Antibody mutations against a GYD domain-containing protein

A helical arginine, set between acidic neighbours and beside a patch rich in alanine, marked this site on a GYD domain-containing protein from a Deltaproteobacteria bacterium. Binding was never measured, and all structures and outcomes here were computed.

Target: MPVYVSLLRFTQQGVEAVKEQGSRMDRIKEAYRAAGGELIAYYATRGRYDGIAVYRMKDDAAAAAFCLAIMSKGNVRSETMRAFEEAEYREILGNLPS

Starting antibody Fv: VH: QVQLQESGPGLVKPSETLSLTCTVSGGSLLLNLWSWIRQPPGKGLEWIGYITVSGGAVYNPSLRSRVTISVDTSKNQFSLKLSSVTAADTAVYYCAREALIPDSPDDERIIWGQGTMVTVSS VL: DIQMTQSPSSLSASVGDRVTITCQASQDIRGRLNWYQQKPGKAPKLLIYDADLLQTGVPSRFSGSGSGTDFTFTISSLQPEDIATYYCQQDYSGPYTFGLGTKVDIK

Predicted starting complex, target first:
Amino acid sequence: MPVYVSLLRFTQQGVEAVKEQGSRMDRIKEAYRAAGGELIAYYATRGRYDGIAVYRMKDDAAAAAFCLAIMSKGNVRSETMRAFEEAEYREILGNLPS
Amino acid sequence: QVQLQESGPGLVKPSETLSLTCTVSGGSLLLNLWSWIRQPPGKGLEWIGYITVSGGAVYNPSLRSRVTISVDTSKNQFSLKLSSVTAADTAVYYCAREALIPDSPDDERIIWGQGTMVTVSS
Amino acid sequence: DIQMTQSPSSLSASVGDRVTITCQASQDIRGRLNWYQQKPGKAPKLLIYDADLLQTGVPSRFSGSGSGTDFTFTISSLQPEDIATYYCQQDYSGPYTFGLGTKVDIK
């Protein structure tokens, strides 16, 4: 349902464990499903951020709880945005007040 | 630290429903798989199924028609019901937590309860 | 279902010997394989996860290797406290399945 975008940075702990990132990725996908959502896409990035995750969650509270739980593990910090798919955004635009 | 405690009757009559509860303390239900595993006396381990906090359950196909796993987030509990039991269902039943994302570098990926013996007998 | 074929079913070795146990999956499970130690009357204890990663607190004499369908568990120097039954288990796809176990004894 609602789509979110999280911009990710490794903590020092996360950098030290980076060789395990492949197996961690598979389990992260399961974690999104376990929380009732779905990971749509993940991109490892270079620069200010180390990754971008695009995912669905039931609502804002579920997305917030998931992000807090992930950050509490100490390997990543995230900045999270509510995102709108094109069709959803077109509906928002169509409902603007006159 | 996550701790798991199985509870329920140790003796169940044939054809009745086996019902067990696992109480979770010291951790969140989020980011984990909550599993039931059993071991008949002198035999190997058989995975029964798991449930997630969202209520999604996955069952062993050999047991699927008789098994229900449920979660009660308000009590931090998950439970097992196995209907129409026979002597073949006599086993030690374990609940377990599989961490999809461990709580710390030292957290165990899988934590098991102590196990509870359930005997199916007249 | 992914079937796990574990061998041998039992073995006996001397203290200090290298012990090897194998596990074969009926289909590709990538690296999603766990190894457990179980002593009588106790719950299984996780030793190795993701085929080759040692759980914190497990002695370094235990190791695992493999990917795809063929996996190996090794005790580099068998100790008296290693008498137990060892199980492999895949967690790649539900239903998760276990090998039948390998009973390890000291001569």

Numbering runs sequentially along each chain, and residues without a VH or VL label belong to the target. That arginine, Arg27, initially formed salt bridges with VL Asp50 and VL Asp91, while VH loops covered the nonpolar patch. The starting Fv served as the reference until a candidate improved on it.

The first candidate changed VH leucine 30 to phenylalanine and VH leucine 33 to alanine, in CDR-H1. The former had rested against Ala35, Ala65 and Ala69, and the latter grazed Glu30. According to the prediction, the Fv became far worse at holding the target. No reliable pose emerged, perhaps because the ring crowded the alanines or the loop lost support.

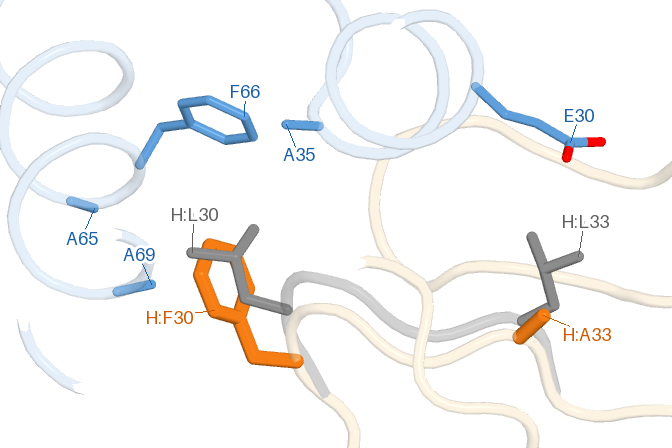
VH leucine 30 to phenylalanine and leucine 33 to alanine near Glu30, Ala35 and Ala69, with old side chains gray, new ones orange and the target blue. Each close-up shows one of several predicted models, with close polar atoms joined by dashes; some don't hold up in repeat predictions, and the text doesn't count them.

Next came VH glycine 56 to leucine, VH aspartate 103 to asparagine and VL arginine 32 to tyrosine. The glycine had no stable contact, the aspartate paired with Lys73, and the arginine bridged to Glu30 while pressing against Arg27. This candidate was predicted to bind more strongly and became the reference. VL Tyr32 lay against Asp26 and Arg27 and hydrogen-bonded to Asp26, VH Asn103 touched Lys73, and VH Leu56 stayed free. Arg27 gained a backbone hydrogen bond from VL Asp91 but lost its bridge to VL Asp50. Relief of charge repulsion may have contributed.

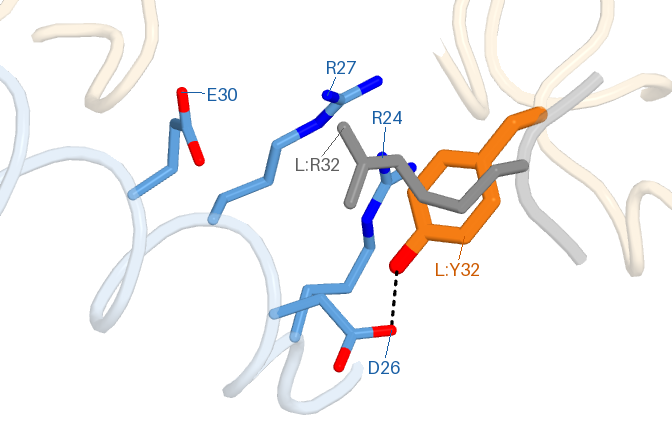
VL arginine 32 to tyrosine beside Asp26, Arg27 and Glu30.

Another candidate combined VH serine 54 to alanine with VH proline 102 to phenylalanine. The serine had hydrogen-bonded to the Ala34 backbone and touched Ala35, whereas the proline had no regular partner. Predicted affinity fell sharply, leaving the pose uncertain. The missing hydroxyl or a looser CDR-H3 could have been responsible.

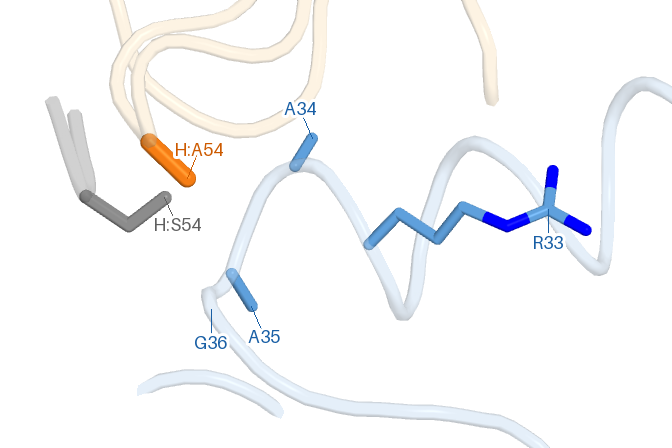
VH serine 54 to alanine near Ala34 and Ala35.

VH threonine 52 to glutamate was then joined by VH leucine 56 to valine and VL aspartate 50 to glutamate. Only the threonine had a steady contact, lying against Ala34 and hydrogen-bonding to its backbone. Modelled engagement faded greatly, with no dependable pose. Glutamate plausibly suited that spot poorly, since it cannot normally donate a hydrogen bond to a backbone carbonyl.

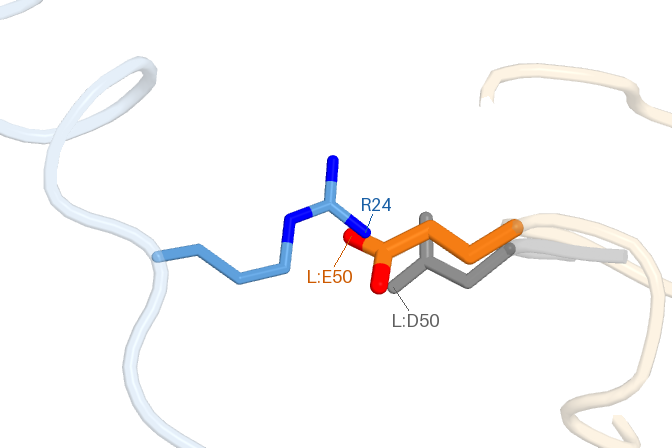
VL aspartate 50 to glutamate near Arg24, overlaid on the reference pose.

The following candidate carried VH serine 54 to glutamate, VH isoleucine 101 to threonine and VL tyrosine 32 to phenylalanine. These positions had contacted Ala34 and Ala35, Ile28 and Ala31, and Asp26 and Arg27, respectively. The prediction made it much worse at holding the target and gave no trustworthy pose. Added polarity against nonpolar residues, or removal of the tyrosine hydroxyl, might explain this.

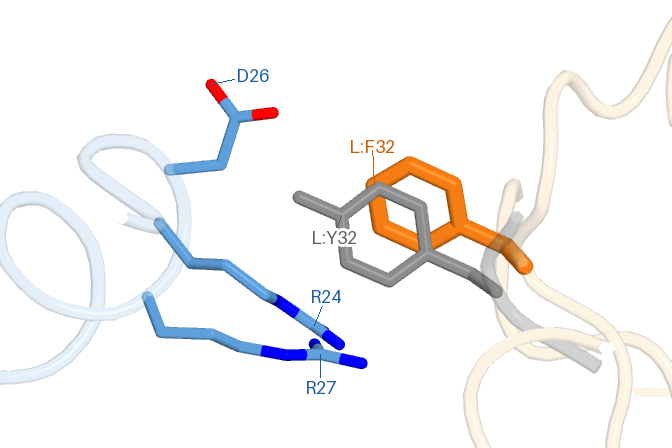
VL tyrosine 32 to phenylalanine near Asp26 and Arg27, overlaid on the reference pose.

VH threonine 52 to glycine, VL tyrosine 32 to arginine and VL aspartate 91 to glutamate altered the contacts with Ala34, Asp26 and Arg27. This Fv was expected to bind more weakly than the reference. VH Gly52 only brushed Ala34, although VH Val53 gained a backbone hydrogen bond there. VL Arg32 bridged to Asp26 but again put positive charge beside Arg27, and VL Glu91 kept its salt bridge without the backbone hydrogen bond. The losses apparently outweighed the gains.

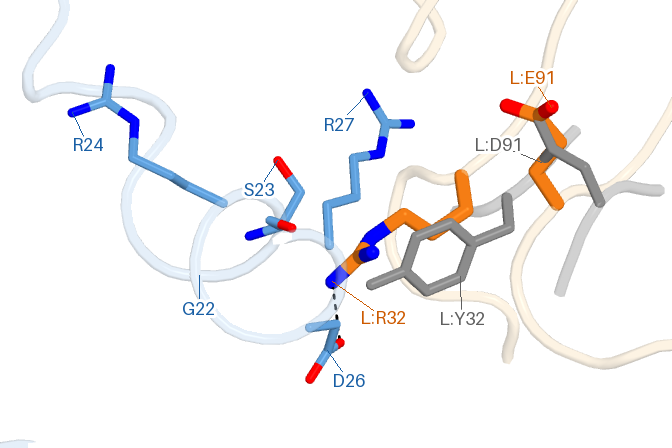
VL tyrosine 32 to arginine and aspartate 91 to glutamate around Asp26 and Arg27.

In CDR-H2, VH threonine 52 to isoleucine accompanied VH valine 53 to alanine. The threonine had bonded to Ala34, and the valine had skimmed Ala34 and Ala35. Computed affinity dropped steeply, and no pose could be trusted. Isoleucine is branched like threonine but lacks its hydroxyl, a possible cause that was not tested alone.

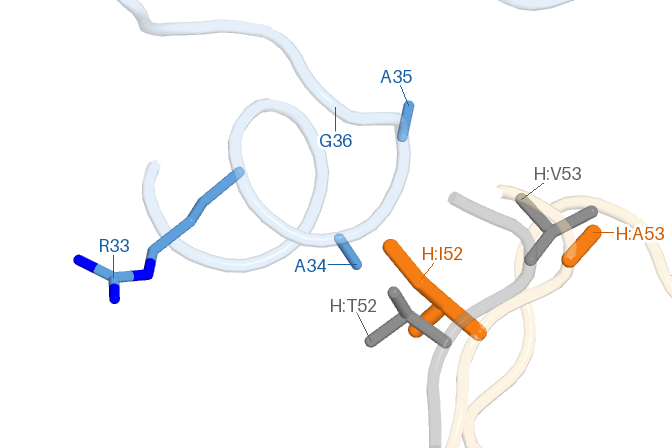
VH threonine 52 to isoleucine and valine 53 to alanine near Ala34 and Ala35, overlaid on the reference pose.

VH serine 54 to alanine and VH proline 102 to phenylalanine returned, now with VL glycine 31 to lysine. Of the three old residues, only the serine had steadily touched the target, at Ala34 and Ala35. Predicted engagement intensified, making this the reference. VH Ala54 kept the Ala35 contact without the hydrogen bond, and VH Ile101 reached Lys73. The lysine alone distinguished this candidate from the earlier pair, yet neither it nor VH Phe102 had a stable partner, so the contacts did not explain the reversal.

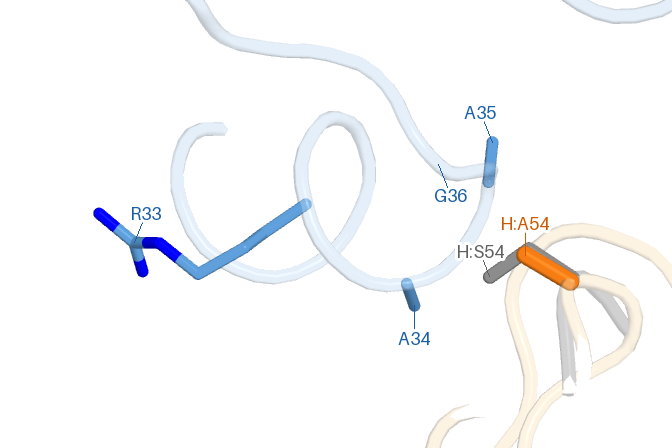
VH serine 54 to alanine beside Arg33, Ala34 and Ala35.

The next mutations were VH leucine 31 to phenylalanine, VH isoleucine 101 to valine and VL arginine 30 to lysine. The leucine had covered Phe66, Ala69, Ile70 and Lys73, the isoleucine had met Ile28, Ala31, Ile70 and Lys73, and the arginine had paired with Asp26. The Fv was predicted to hold the target far less well, with its placement unresolved. Enlarging one side chain and shortening another may have spoiled a close hydrophobic fit.

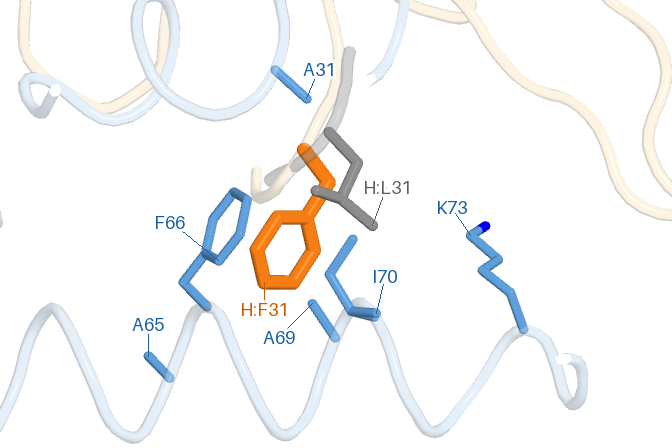
VH leucine 31 to phenylalanine near Phe66, Ala69 and Ile70, overlaid on the reference pose.

In CDR-H3, VH leucine 100 to asparagine came with VH asparagine 103 to glutamine. The leucine had leaned on Glu30 and Ala31, while the asparagine now hydrogen-bonded to Asn75 and, through backbone, to Gln13. Modelled binding was much weaker, and no convincing pose formed. A polar amide may have covered Ala31 poorly, or the longer glutamine may have misplaced its bonds.

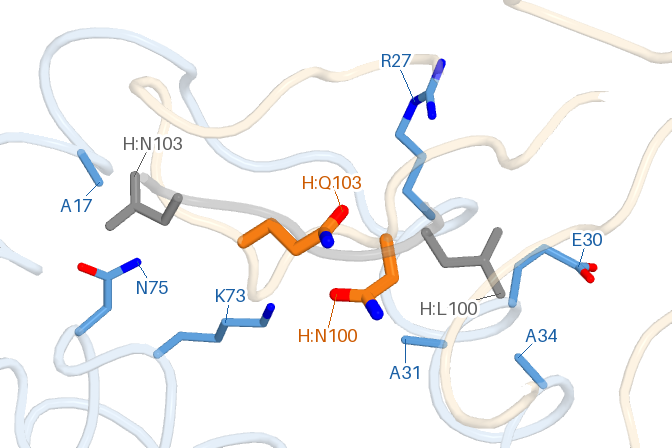
VH leucine 100 to asparagine and asparagine 103 to glutamine near Glu30, Ala31 and Asn75.

VL aspartate 50 to arginine and VL aspartate 91 to serine replaced a glancing contact with Ser23 and a salt bridge to Arg27. Predicted affinity decreased. VL Arg50 still just reached Ser23, and VL Ser91 scarcely met Arg27. Exchanging two acids for a base and a neutral residue probably suited this arginine-bearing helix badly.

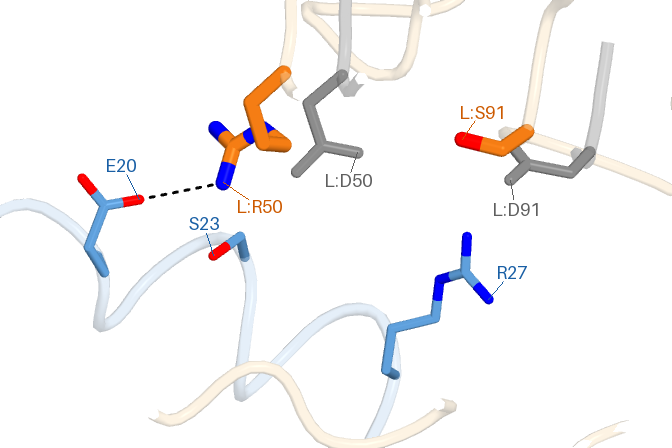
VL aspartate 50 to arginine and aspartate 91 to serine near Ser23 and Arg27.

Further along CDR-H3 came VH proline 105 to lysine and VH aspartate 107 to glutamate. The proline had no steady contact, and the aspartate barely reached Lys73. Computed engagement strengthened, and this candidate became the reference. VH Lys105 bridged to Glu16 and VH Glu107 to Lys73, while VL Leu53 met Glu20. The added charge pairs apparently offset the loss of VH Ile101 contacts with Ile28 and Lys73 and of the bond to Gln13.

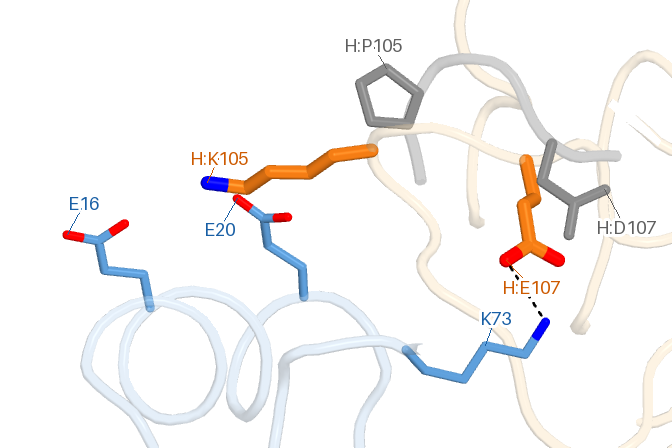
VH proline 105 to lysine and aspartate 107 to glutamate near Glu16 and Lys73.

VH phenylalanine 102 to leucine, VH glutamate 107 to leucine and VL arginine 30 to valine followed. The phenylalanine had grazed Gln21, Lys73 and Asn75, and the other two had bridged to Lys73 and Asp26. By the prediction, the Fv held the target far worse. Both bridges vanished, the leucines made only marginal contact, and VL Tyr32 slipped off Arg27. Nonpolar side chains were probably poor partners for these charges.

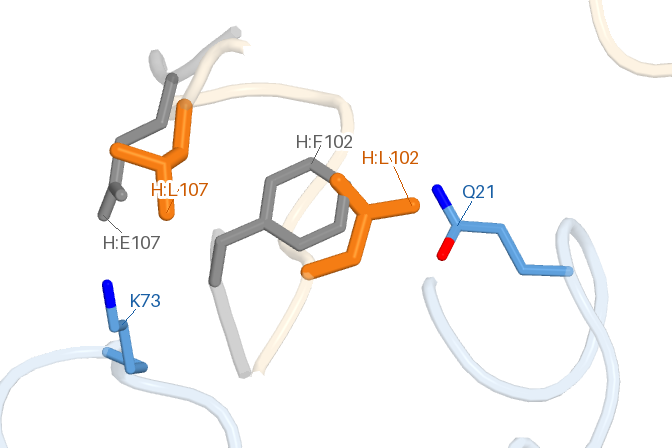
VH phenylalanine 102 to leucine and glutamate 107 to leucine near Gln21 and Lys73.

The partners of Lys73 and Asp26 were changed again, with VH glutamate 107 to aspartate and VL arginine 30 to lysine. This candidate was predicted to bind about as strongly as the reference, which was retained. VL Lys30 preserved the Asp26 bridge, but the shorter VH Asp107 lost Lys73, suggesting that this second bridge was dispensable.

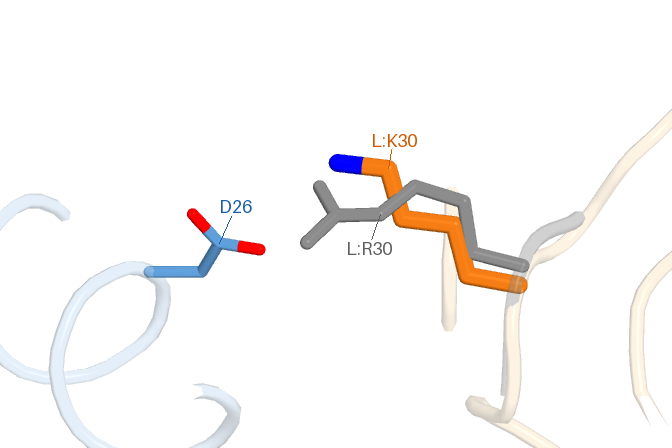
VL arginine 30 to lysine beside Asp26.

VH threonine 52 to serine was paired with VL aspartate 52 to threonine. The threonine had bonded to Ala34, and the aspartate had no lasting contact. Predicted affinity increased, giving a new reference. VH Ser52 kept both the packing and the hydrogen bond, and VL Thr52 remained free. VH Ile101 regained Ile28 and VL Lys31 bonded to the Ser23 backbone, though VL Leu53 left Glu20. The smaller side chain may have allowed closer seating, but neither mutation was isolated.

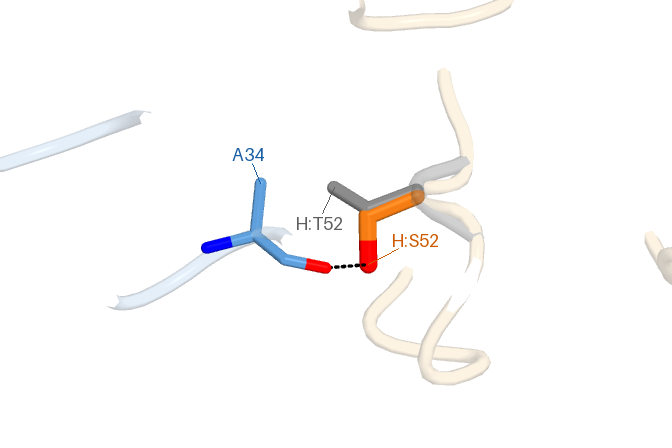
VH threonine 52 to serine beside Ala34.

That candidate was the best overall, with a confidently modelled interface and far stronger predicted binding than the start. It carried VH Ser52, Ala54, Leu56, Phe102, Asn103, Lys105 and Glu107, and VL Lys31, Tyr32 and Thr52.

Final Fv: VH: QVQLQESGPGLVKPSETLSLTCTVSGGSLLLNLWSWIRQPPGKGLEWIGYISVAGLAVYNPSLRSRVTISVDTSKNQFSLKLSSVTAADTAVYYCAREALIFNSKDEERIIWGQGTMVTVSS VL: DIQMTQSPSSLSASVGDRVTITCQASQDIRKYLNWYQQKPGKAPKLLIYDATLLQTGVPSRFSGSGSGTDFTFTISSLQPEDIATYYCQQDYSGPYTFGLGTKVDIK

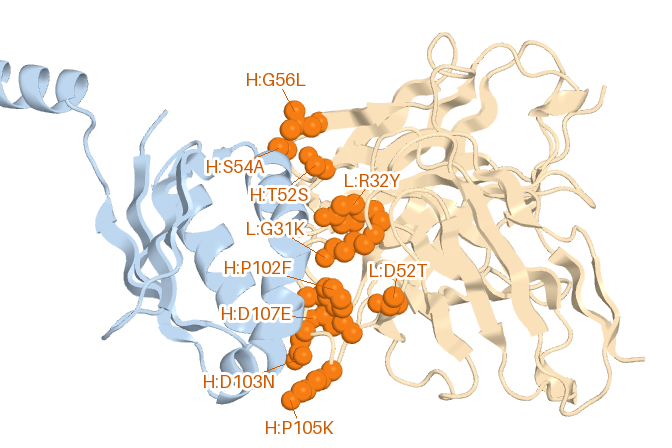
The final complex, with the target pale blue, the Fv pale orange and side chains that differ from the start as orange spheres.

Although most evidence came from combined mutations, the predictions favored leucines at VH 30, 31 and 100 and isoleucine at VH 101 over the patch around Ala31, Ala69 and Ile70. They favored a small hydroxyl side chain at VH 52 for the Ala34 backbone, and aspartate at VL 91 with tyrosine at VL 32 for Arg27. Positive residues suited VL 30, opposite Asp26, and VH 105, opposite Glu16, and lysine helped at VL 31, while glutamate at VH 107 seemed optional. The changes to avoid, on these predictions, were aromatic rings at VH 30 or 31, polar replacements on the nonpolar patch, loss of the VH 52 hydroxyl, extra positive charge near Arg27, and nonpolar replacements for the charged partners at the rim.